The target is an IrrE N-terminal-like domain-containing protein from Bacillaceae.

Target sequence: MLPNKVKVVGIEYKVIEKDVVEINGNLNYSGGCFHREAEIQVRKDASKDRKEQIFIHELVHAILNEAGYDNHEEEMVERFGIVLHQVLKDNDLQFINKHKHLSTP

Starting binder sequence: MEFNLDDEDDVEALAELIADALYEAAREAQEESGESEEYLGGLSREQFYRIALMFVRAWRSAN

All structures and binding effects described here are computed predictions, and none has been measured.

## Trial 1: F55Y, A62I

In the binder's second helix, F55 rests against target I56, L59, I63, L84 and L88, and A62 against target P3 and V6. Introduced into the binder, F55Y and A62I give a predicted affinity that is compromised. Binder Y55 loses target I56 and L88, while I62 adds contact with the target's own F55. A hydroxyl probably suits this hydrophobic patch poorly, though the two effects cannot be separated. The starting design remains the current lead.

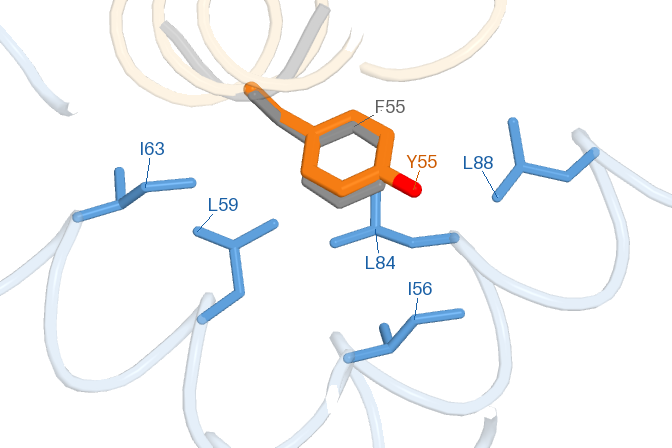
F55Y beside target I56, L59, I63, L84 and L88, with the old side chain gray, the new one orange and the target's residues blue. In every panel, a dashed line is a polar contact in that particular model; only those that persist from model to model count as bonds in the text.

## Trial 2: F3L, A58I, S61P

Binder F3, in a short strand, contacts target N91 and L93 and pairs its backbone with D92 and Q94. In the second helix, A58 grazes target V6, K7 and L59, and S61 hydrogen-bonds to the target's K7 backbone. With F3L, A58I and S61P, the predicted hold on the target loosens sharply. Binder I58 settles against target V6, L59 and I63, but L3 loses the strand pairing and P61 lets go of K7. Those lost anchors probably outweigh the added packing, and the variant is dropped.

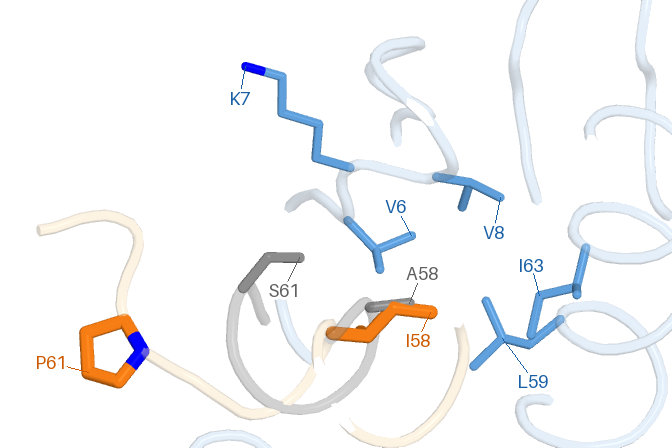
A58I and S61P with target V6, K7, V8, L59 and I63.

## Trial 3: M1G, S33H, Y39S

Binder M1 bonds to target N91 and D92 through its backbone, S33 in the first helix has no steady partner, and Y39 in the connecting loop lies on target M76. All told, the M1G, S33H, Y39S variant is predicted to bind more strongly, and it becomes the current lead. Binder G1 keeps the backbone bonds, which need no side chain. H33 hydrogen-bonds to target E75, and S39 to target E73. Offering donors to this acidic stretch plausibly explains the gain.

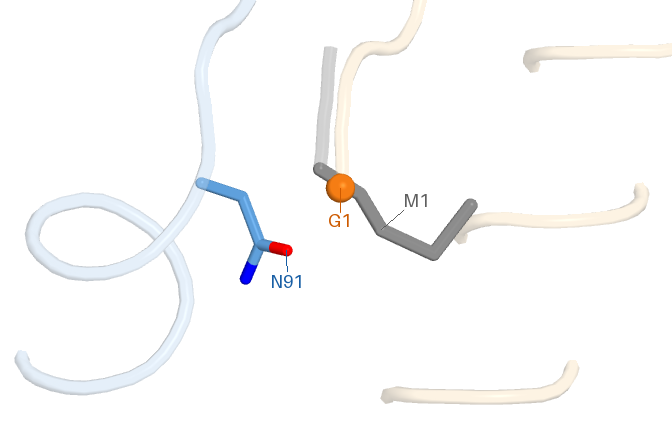
M1G next to target N91.

## Trial 4: L22Y, H33K, F55T

Binder L22, in the first helix, touches target F80 and L84, H33 bonds to target E75, and F55 fills the hydrophobic patch. Introducing L22Y, H33K and F55T compromises the predicted affinity, so none is kept. Binder K33 forms salt bridges with target E73 and E75, and Y22 trades target L84 for V83. Binder T55 reaches only target I63 and L84. A small polar residue probably underfills the patch, at a cost the salt bridges do not repay.

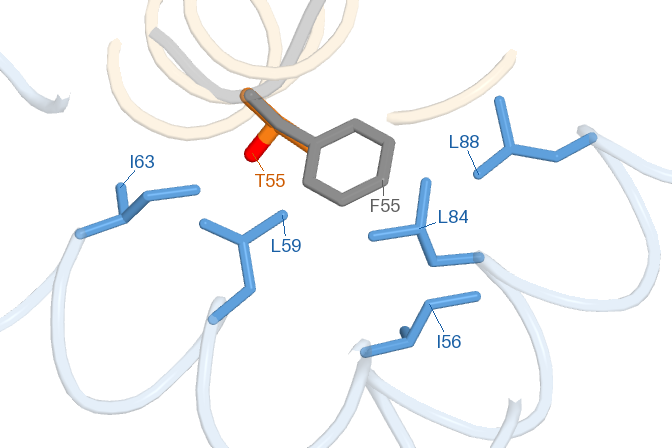
F55T among target I56, L59, I63, L84 and L88.

## Trial 5: L5S, A21V, L43V

Just past the binder's strand, L5 lies on target L93 and F95 and shares backbone bonding with Q94. Binder A21 skims target V83 and V87, and L43 meets target Y69. With L5S, A21V and L43V, the modelled hold loosens greatly, and the lead stands. Binder V21 contacts target V83 and V43 retains Y69, but S5 disengages, and binder G1 and F3 lose their pairing with target D92. The leucine may be what pins this strand in place.

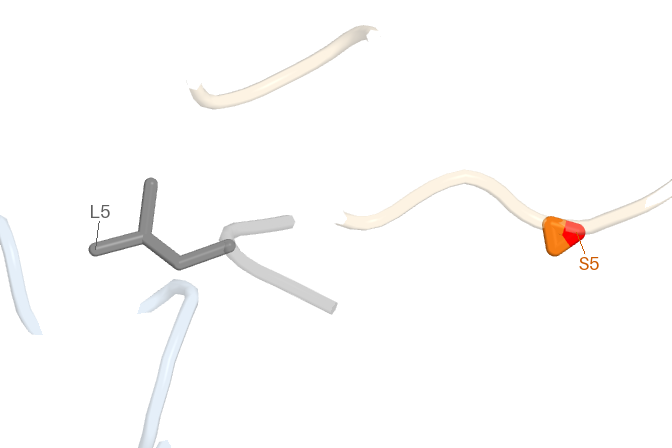
L5S, with the old binder laid onto the new pose and no target residue near enough to draw.

## Trial 6: L22M, A29F

Along the binder's first helix, L22 contacts target F80 and L84, and A29 contacts target M76 and R79. Overall, the L22M, A29F variant is expected to bind more strongly, making it the current lead. Binder M22 keeps only target F80, while F29 spreads across target E75, M76 and R79. A ring can cover methionine and the aliphatic stems of charged residues, which is the likelier source of the gain, although neither substitution is tested alone.

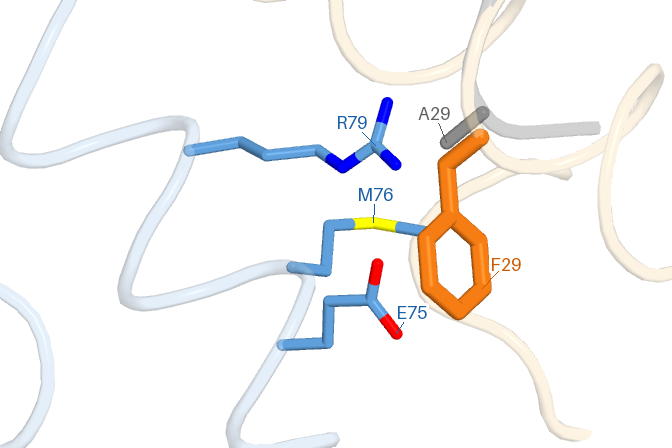
A29F against target E75, M76 and R79.

## Trial 7: I51V, R60F

In the binder's second helix, I51 touches target Y69 and R60 lies along target F95. Introduced together, I51V and R60F give a lower predicted affinity and are set aside. Binder V51 meets target L64 instead of Y69, F60 finds no lasting partner, and binder L40 loses a backbone bond to target E73. The arginine's flexible stem may reach F95 where a rigid ring cannot.

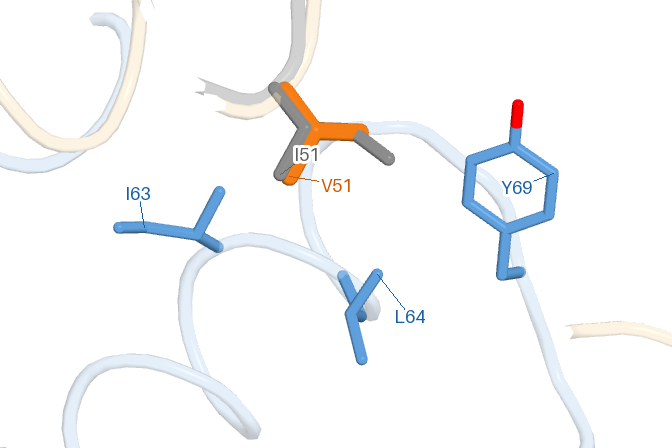
I51V near target I63, L64 and Y69.

## Trial 8: F3Y, A25Y, A26R

Binder F3 holds the strand against target N91 through Q94. In the first helix, A25 brushes target F80 and V83, and A26 sits against target M76 and F80. With F3Y, A25Y and A26R, the computed hold loosens, leaving the lead unchanged. Binder Y3 preserves the strand contacts, and Y25 gains target V83 and a hydrogen bond to R79. R26 loses touch, however, and binder L17, A21 and H33 lose contacts too. The added bulk may unseat the helix.

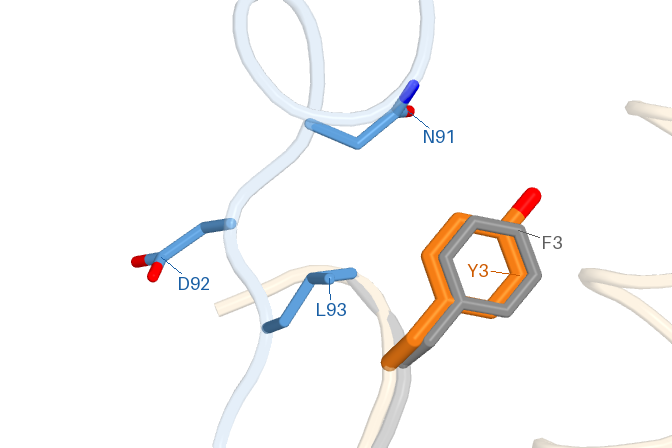
F3Y with target N91, D92 and L93.

## Trial 9: F3Y, I51T

Binder F3 rests on target N91 and L93, and I51 on target Y69. All told, the F3Y, I51T variant binds more weakly in the prediction and is not kept. Binder Y3 again matches the phenylalanine's contacts, whereas T51 only grazes target I63 and L64. Binder S39 and L40 also lose their bonds to target E73. As with valine, a shorter residue at position 51 may leave the neighbouring loop less well supported.

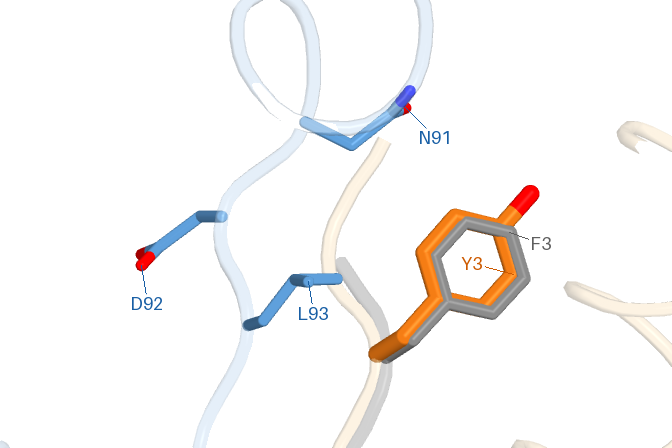
F3Y alongside target N91, D92 and L93.

## Trial 10: L5F, L43H, F55M

Binder L5 contacts target L93 and F95, L43 contacts target Y69, and F55 occupies the hydrophobic patch. Introduced into the binder, L5F, L43H and F55M give a predicted affinity that is severely compromised, and the lead stays. The modelled complex is too uncertain for its contacts to be read. Disturbing separate hydrophobic anchors at once may be too much, but no single substitution can be blamed.

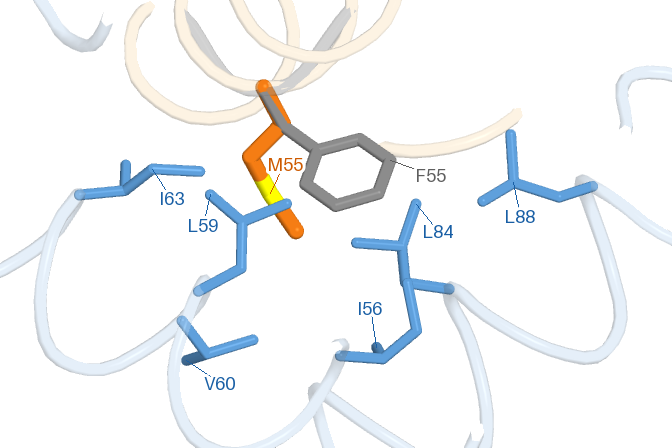
F55M with target I56, L59, V60, I63, L84 and L88.

## Trial 11: L5I, M22I, F55Y

Binder L5 lies on target L93 and F95, M22 on target F80, and F55 on the patch around target I63 and L84. With L5I, M22I and F55Y, the predicted hold loosens drastically, and all are discarded. No reliable binding arrangement emerges, so contacts offer no explanation. F55Y accompanied a milder loss in trial 1, which hints that one or both β-branched isoleucines add to the damage.

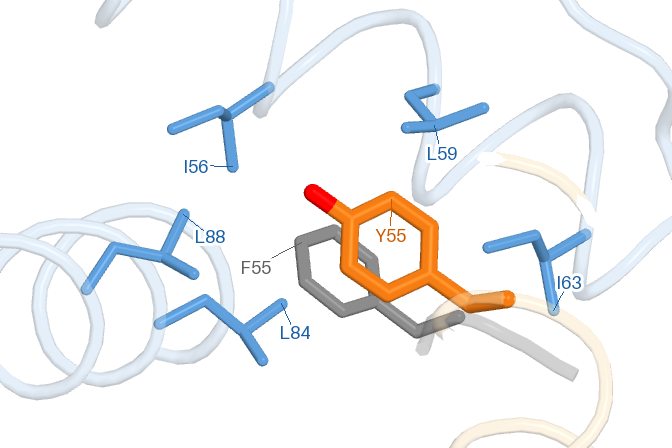
F55Y, with the variant laid onto the earlier design's pose, by target I56, L59, I63, L84 and L88.

## Trial 12: A25F, F29Y, S61E

Binder A25 lightly touches target F80 and V83, F29 covers target E75, M76 and R79, and S61 bonds to the target's K7 backbone. Taken as a whole, the A25F, F29Y, S61E variant is predicted to bind far more weakly and is dropped. Binder F25 gains target V83, but Y29 loses target R79, as does the salt bridge from binder E32. Binder E61 touches target K7 without the hydrogen bond. Rings one helical turn apart may crowd each other near R79.

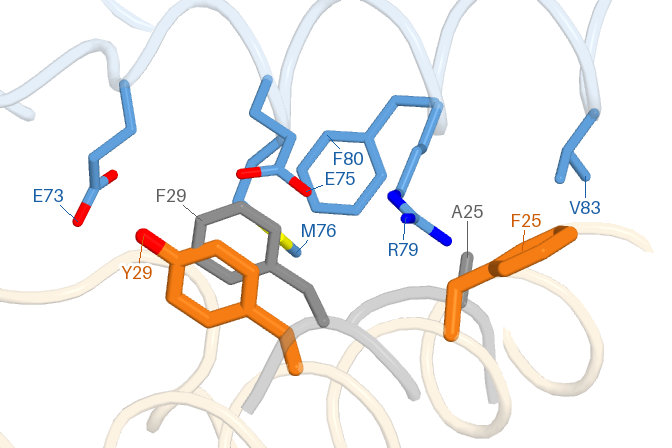
F29Y and A25F facing target E73, E75, M76, R79, F80 and V83.

## Trial 13: L14P, F48A, S61I

Binder L14, in the first helix, touches target L93, while F48 in the second meets target F80 and S61 bonds to target K7. Introducing L14P, F48A and S61I lowers the predicted affinity, so the lead holds. Binder P14 and A48 lose their partners, and I61 touches target K7 but has no hydroxyl to offer its backbone. Strand pairing with target D92 and Q94 is also lost, perhaps because proline distorts the adjoining helix.

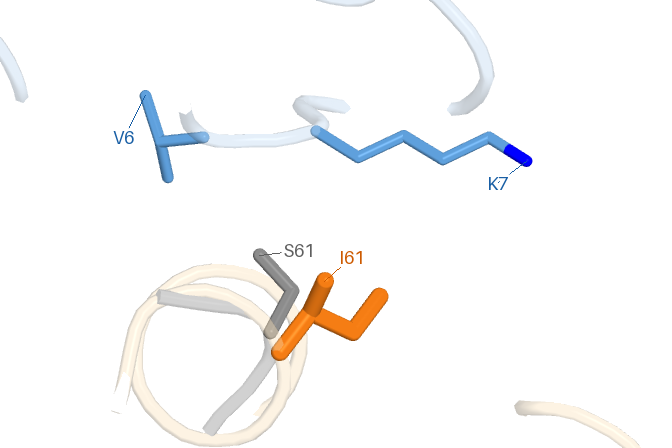
S61I beside target V6 and K7.

## Trial 14: F3D, G41Y, M54A

Binder F3 anchors the strand at target N91 and L93, G41 in the loop skims target M76, and M54 in the second helix spans target V9, I63 and A67. With F3D, G41Y and M54A, the expected hold loosens markedly, and none is retained. The binder shifts, and its Y41 bonds to target N71 and E75 while covering M76 and F80. Binder A54 keeps only target I63, and D3 detaches, possibly repelled by target D92. The new loop contacts apparently cannot offset these losses.

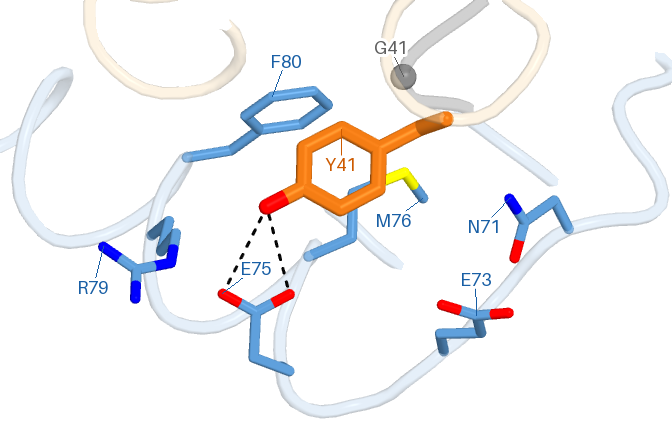
G41Y among target N71, E73, E75, M76, R79 and F80.

## Trial 15: E32D, L40P, A62N

Binder E32 forms a salt bridge with target R79, close to the like-charged E75. Binder L40 nestles among target L64, Y69, M76 and F80 and bonds through its backbone to E73, while A62 meets target P3 and V6. All told, the E32D, L40P, A62N variant is computed to bind more weakly and is set aside. Binder D32 keeps the salt bridge and N62 the packing, but P40 loses every steady contact. Proline lacks both leucine's reach and a backbone NH, making it the likeliest cause.

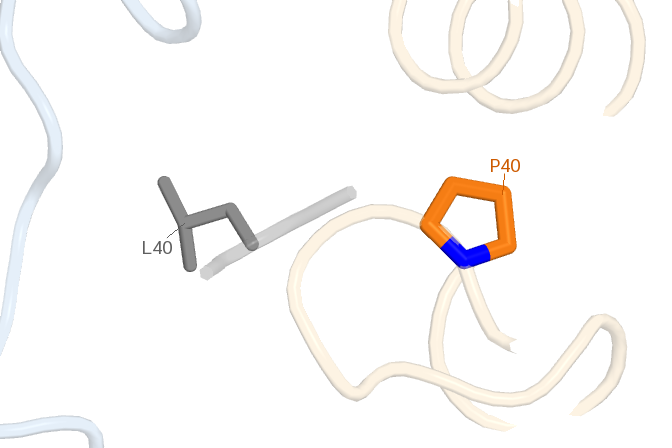
L40P, with the old binder laid onto the new pose and no target residue within drawing range.

## Trial 16: F3Y, D6S, F48L

Binder F3 lies on target N91 and L93, D6 just beyond the strand bonds to the target's I96 backbone, and F48 touches target F80. Introduced into the binder, F3Y, D6S and F48L give a predicted affinity that is improved, and this becomes the current lead. Binder Y3 and L48 preserve their predecessors' contacts. S6 only brushes the target, but binder N4 takes over the bond to I96, and L40 trades target Y69 for H72. These exchanges do not clearly explain the gain.

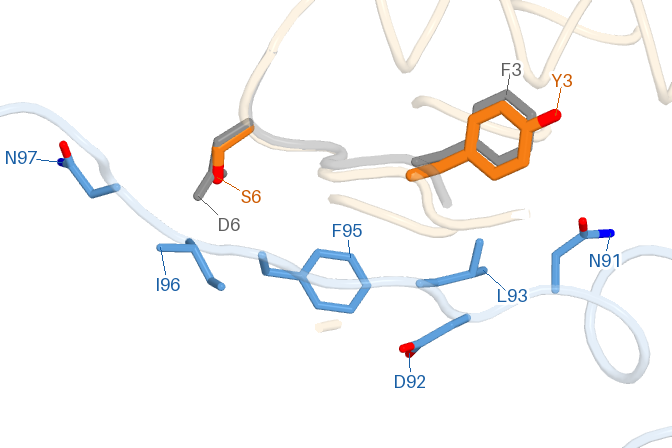
F3Y and D6S with target N91, D92, L93, F95, I96 and N97.

## Trial 17: L14F, L17N

In the binder's first helix, L14 contacts target L93 and L17 contacts target V87. With L14F and L17N, the predicted hold is essentially unchanged, and the lead is retained. Binder F14 extends over target V87, L88, N91 and L93, while N17 gives up V87 and only skirts N91. The larger ring may compensate for the lost leucine.

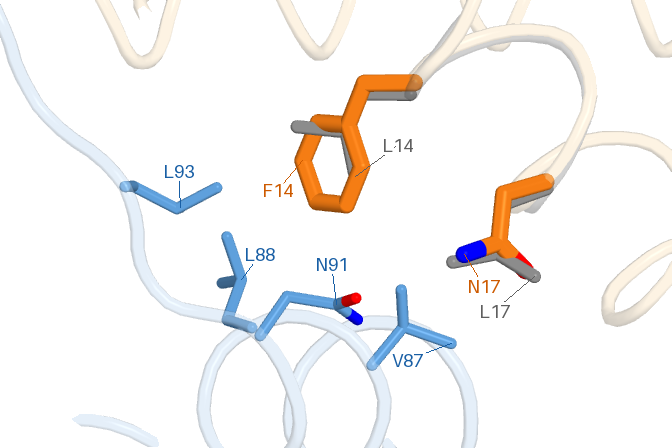
L14F and L17N by target V87, L88, N91 and L93.

## Trial 18: H33Q, Q47W

Binder H33 hydrogen-bonds to target E75, and Q47 in the second helix grazes target Y69. On balance, the H33Q, Q47W variant is predicted to bind more weakly and is not kept. Binder W47 contacts target L64 and hydrogen-bonds to Y69, but Q33 has no stable partner, and binder E38 and S39 lose their bonds to target N71 and E73. This polar network seems to be worth more than the tryptophan's contacts.

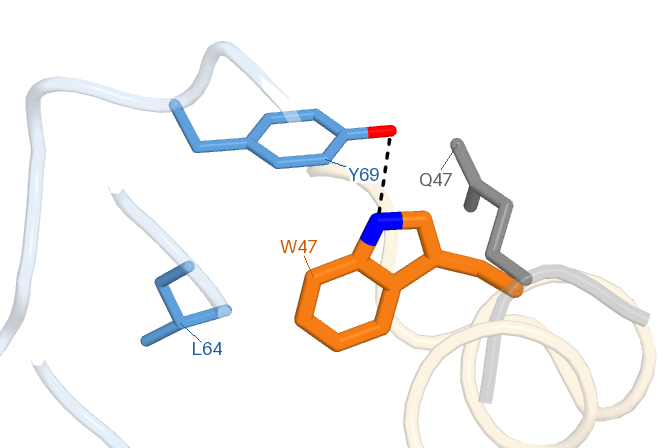
Q47W against target L64 and Y69.

## Trial 19: L5Y, E32M, F55Y

Binder L5 pairs with target Q94 and rests on F95, E32 bridges to target R79, and F55 fills the hydrophobic patch. Introducing L5Y, E32M and F55Y greatly compromises the predicted affinity, and the lead stands. Binder Y5 only brushes target H99, and G1 loses its bonds to target N91 and D92. M32 forfeits the salt bridge, though binder E28 forms one instead, and Y55 loses target I56. Displacement of the strand is probably a major cost.

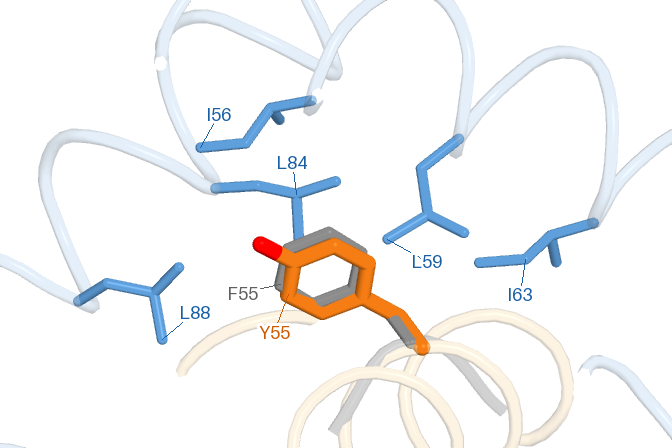
F55Y amid target I56, L59, I63, L84 and L88.

## The final design

The best design is the lead from trial 16, carrying M1G, F3Y, D6S, L22M, A29F, S33H, Y39S and F48L. It is predicted to bind far more strongly than the start, with a confidently modelled interface.

Final binder sequence: GEYNLSDEDDVEALAELIADAMYEAAREFQEEHGESEESLGGLSREQLYRIALMFVRAWRSAN

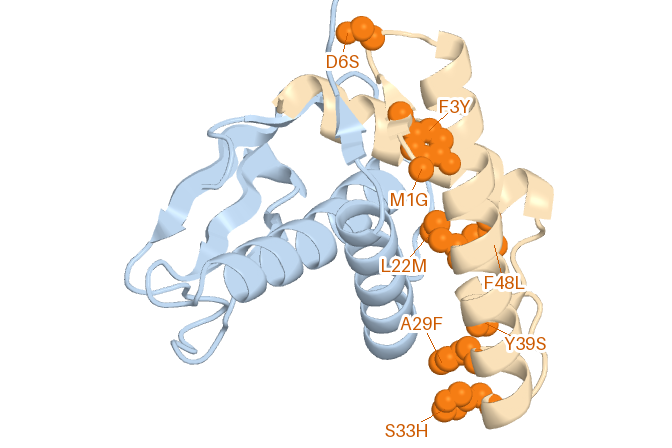
The final complex, with the target pale blue, the binder pale orange and side chains that differ from the start as orange spheres.

## What the target wants

The predictions favor a binder strand paired with target D92 and Q94, held by phenylalanine or tyrosine at binder position 3 and leucine at 5. Every variant replacing that leucine fares far worse, though always alongside other substitutions.

On the target's hydrophobic surface, they favor binder F55 against I56, L59, I63, L84 and L88, flanked by binder M54 and W59, with I51 on target Y69. Target F80 suits nonpolar side chains at binder positions 22, 40 and 48, and L40 also secures the loop.

At the polar edges, they favor binder F29 across target M76 and R79, an acidic residue at 32 for target R79, and hydrogen bonds from binder H33, S39 and S61 to target E75, E73 and the K7 backbone respectively.

The predictions argue against prolines at binder positions 14, 40 and 61, smaller residues at 3 and 51, replacing F55, and bulk at 25 and 26. These cautions rest on combined substitutions, in which new contacts repeatedly fail to make up for lost anchors.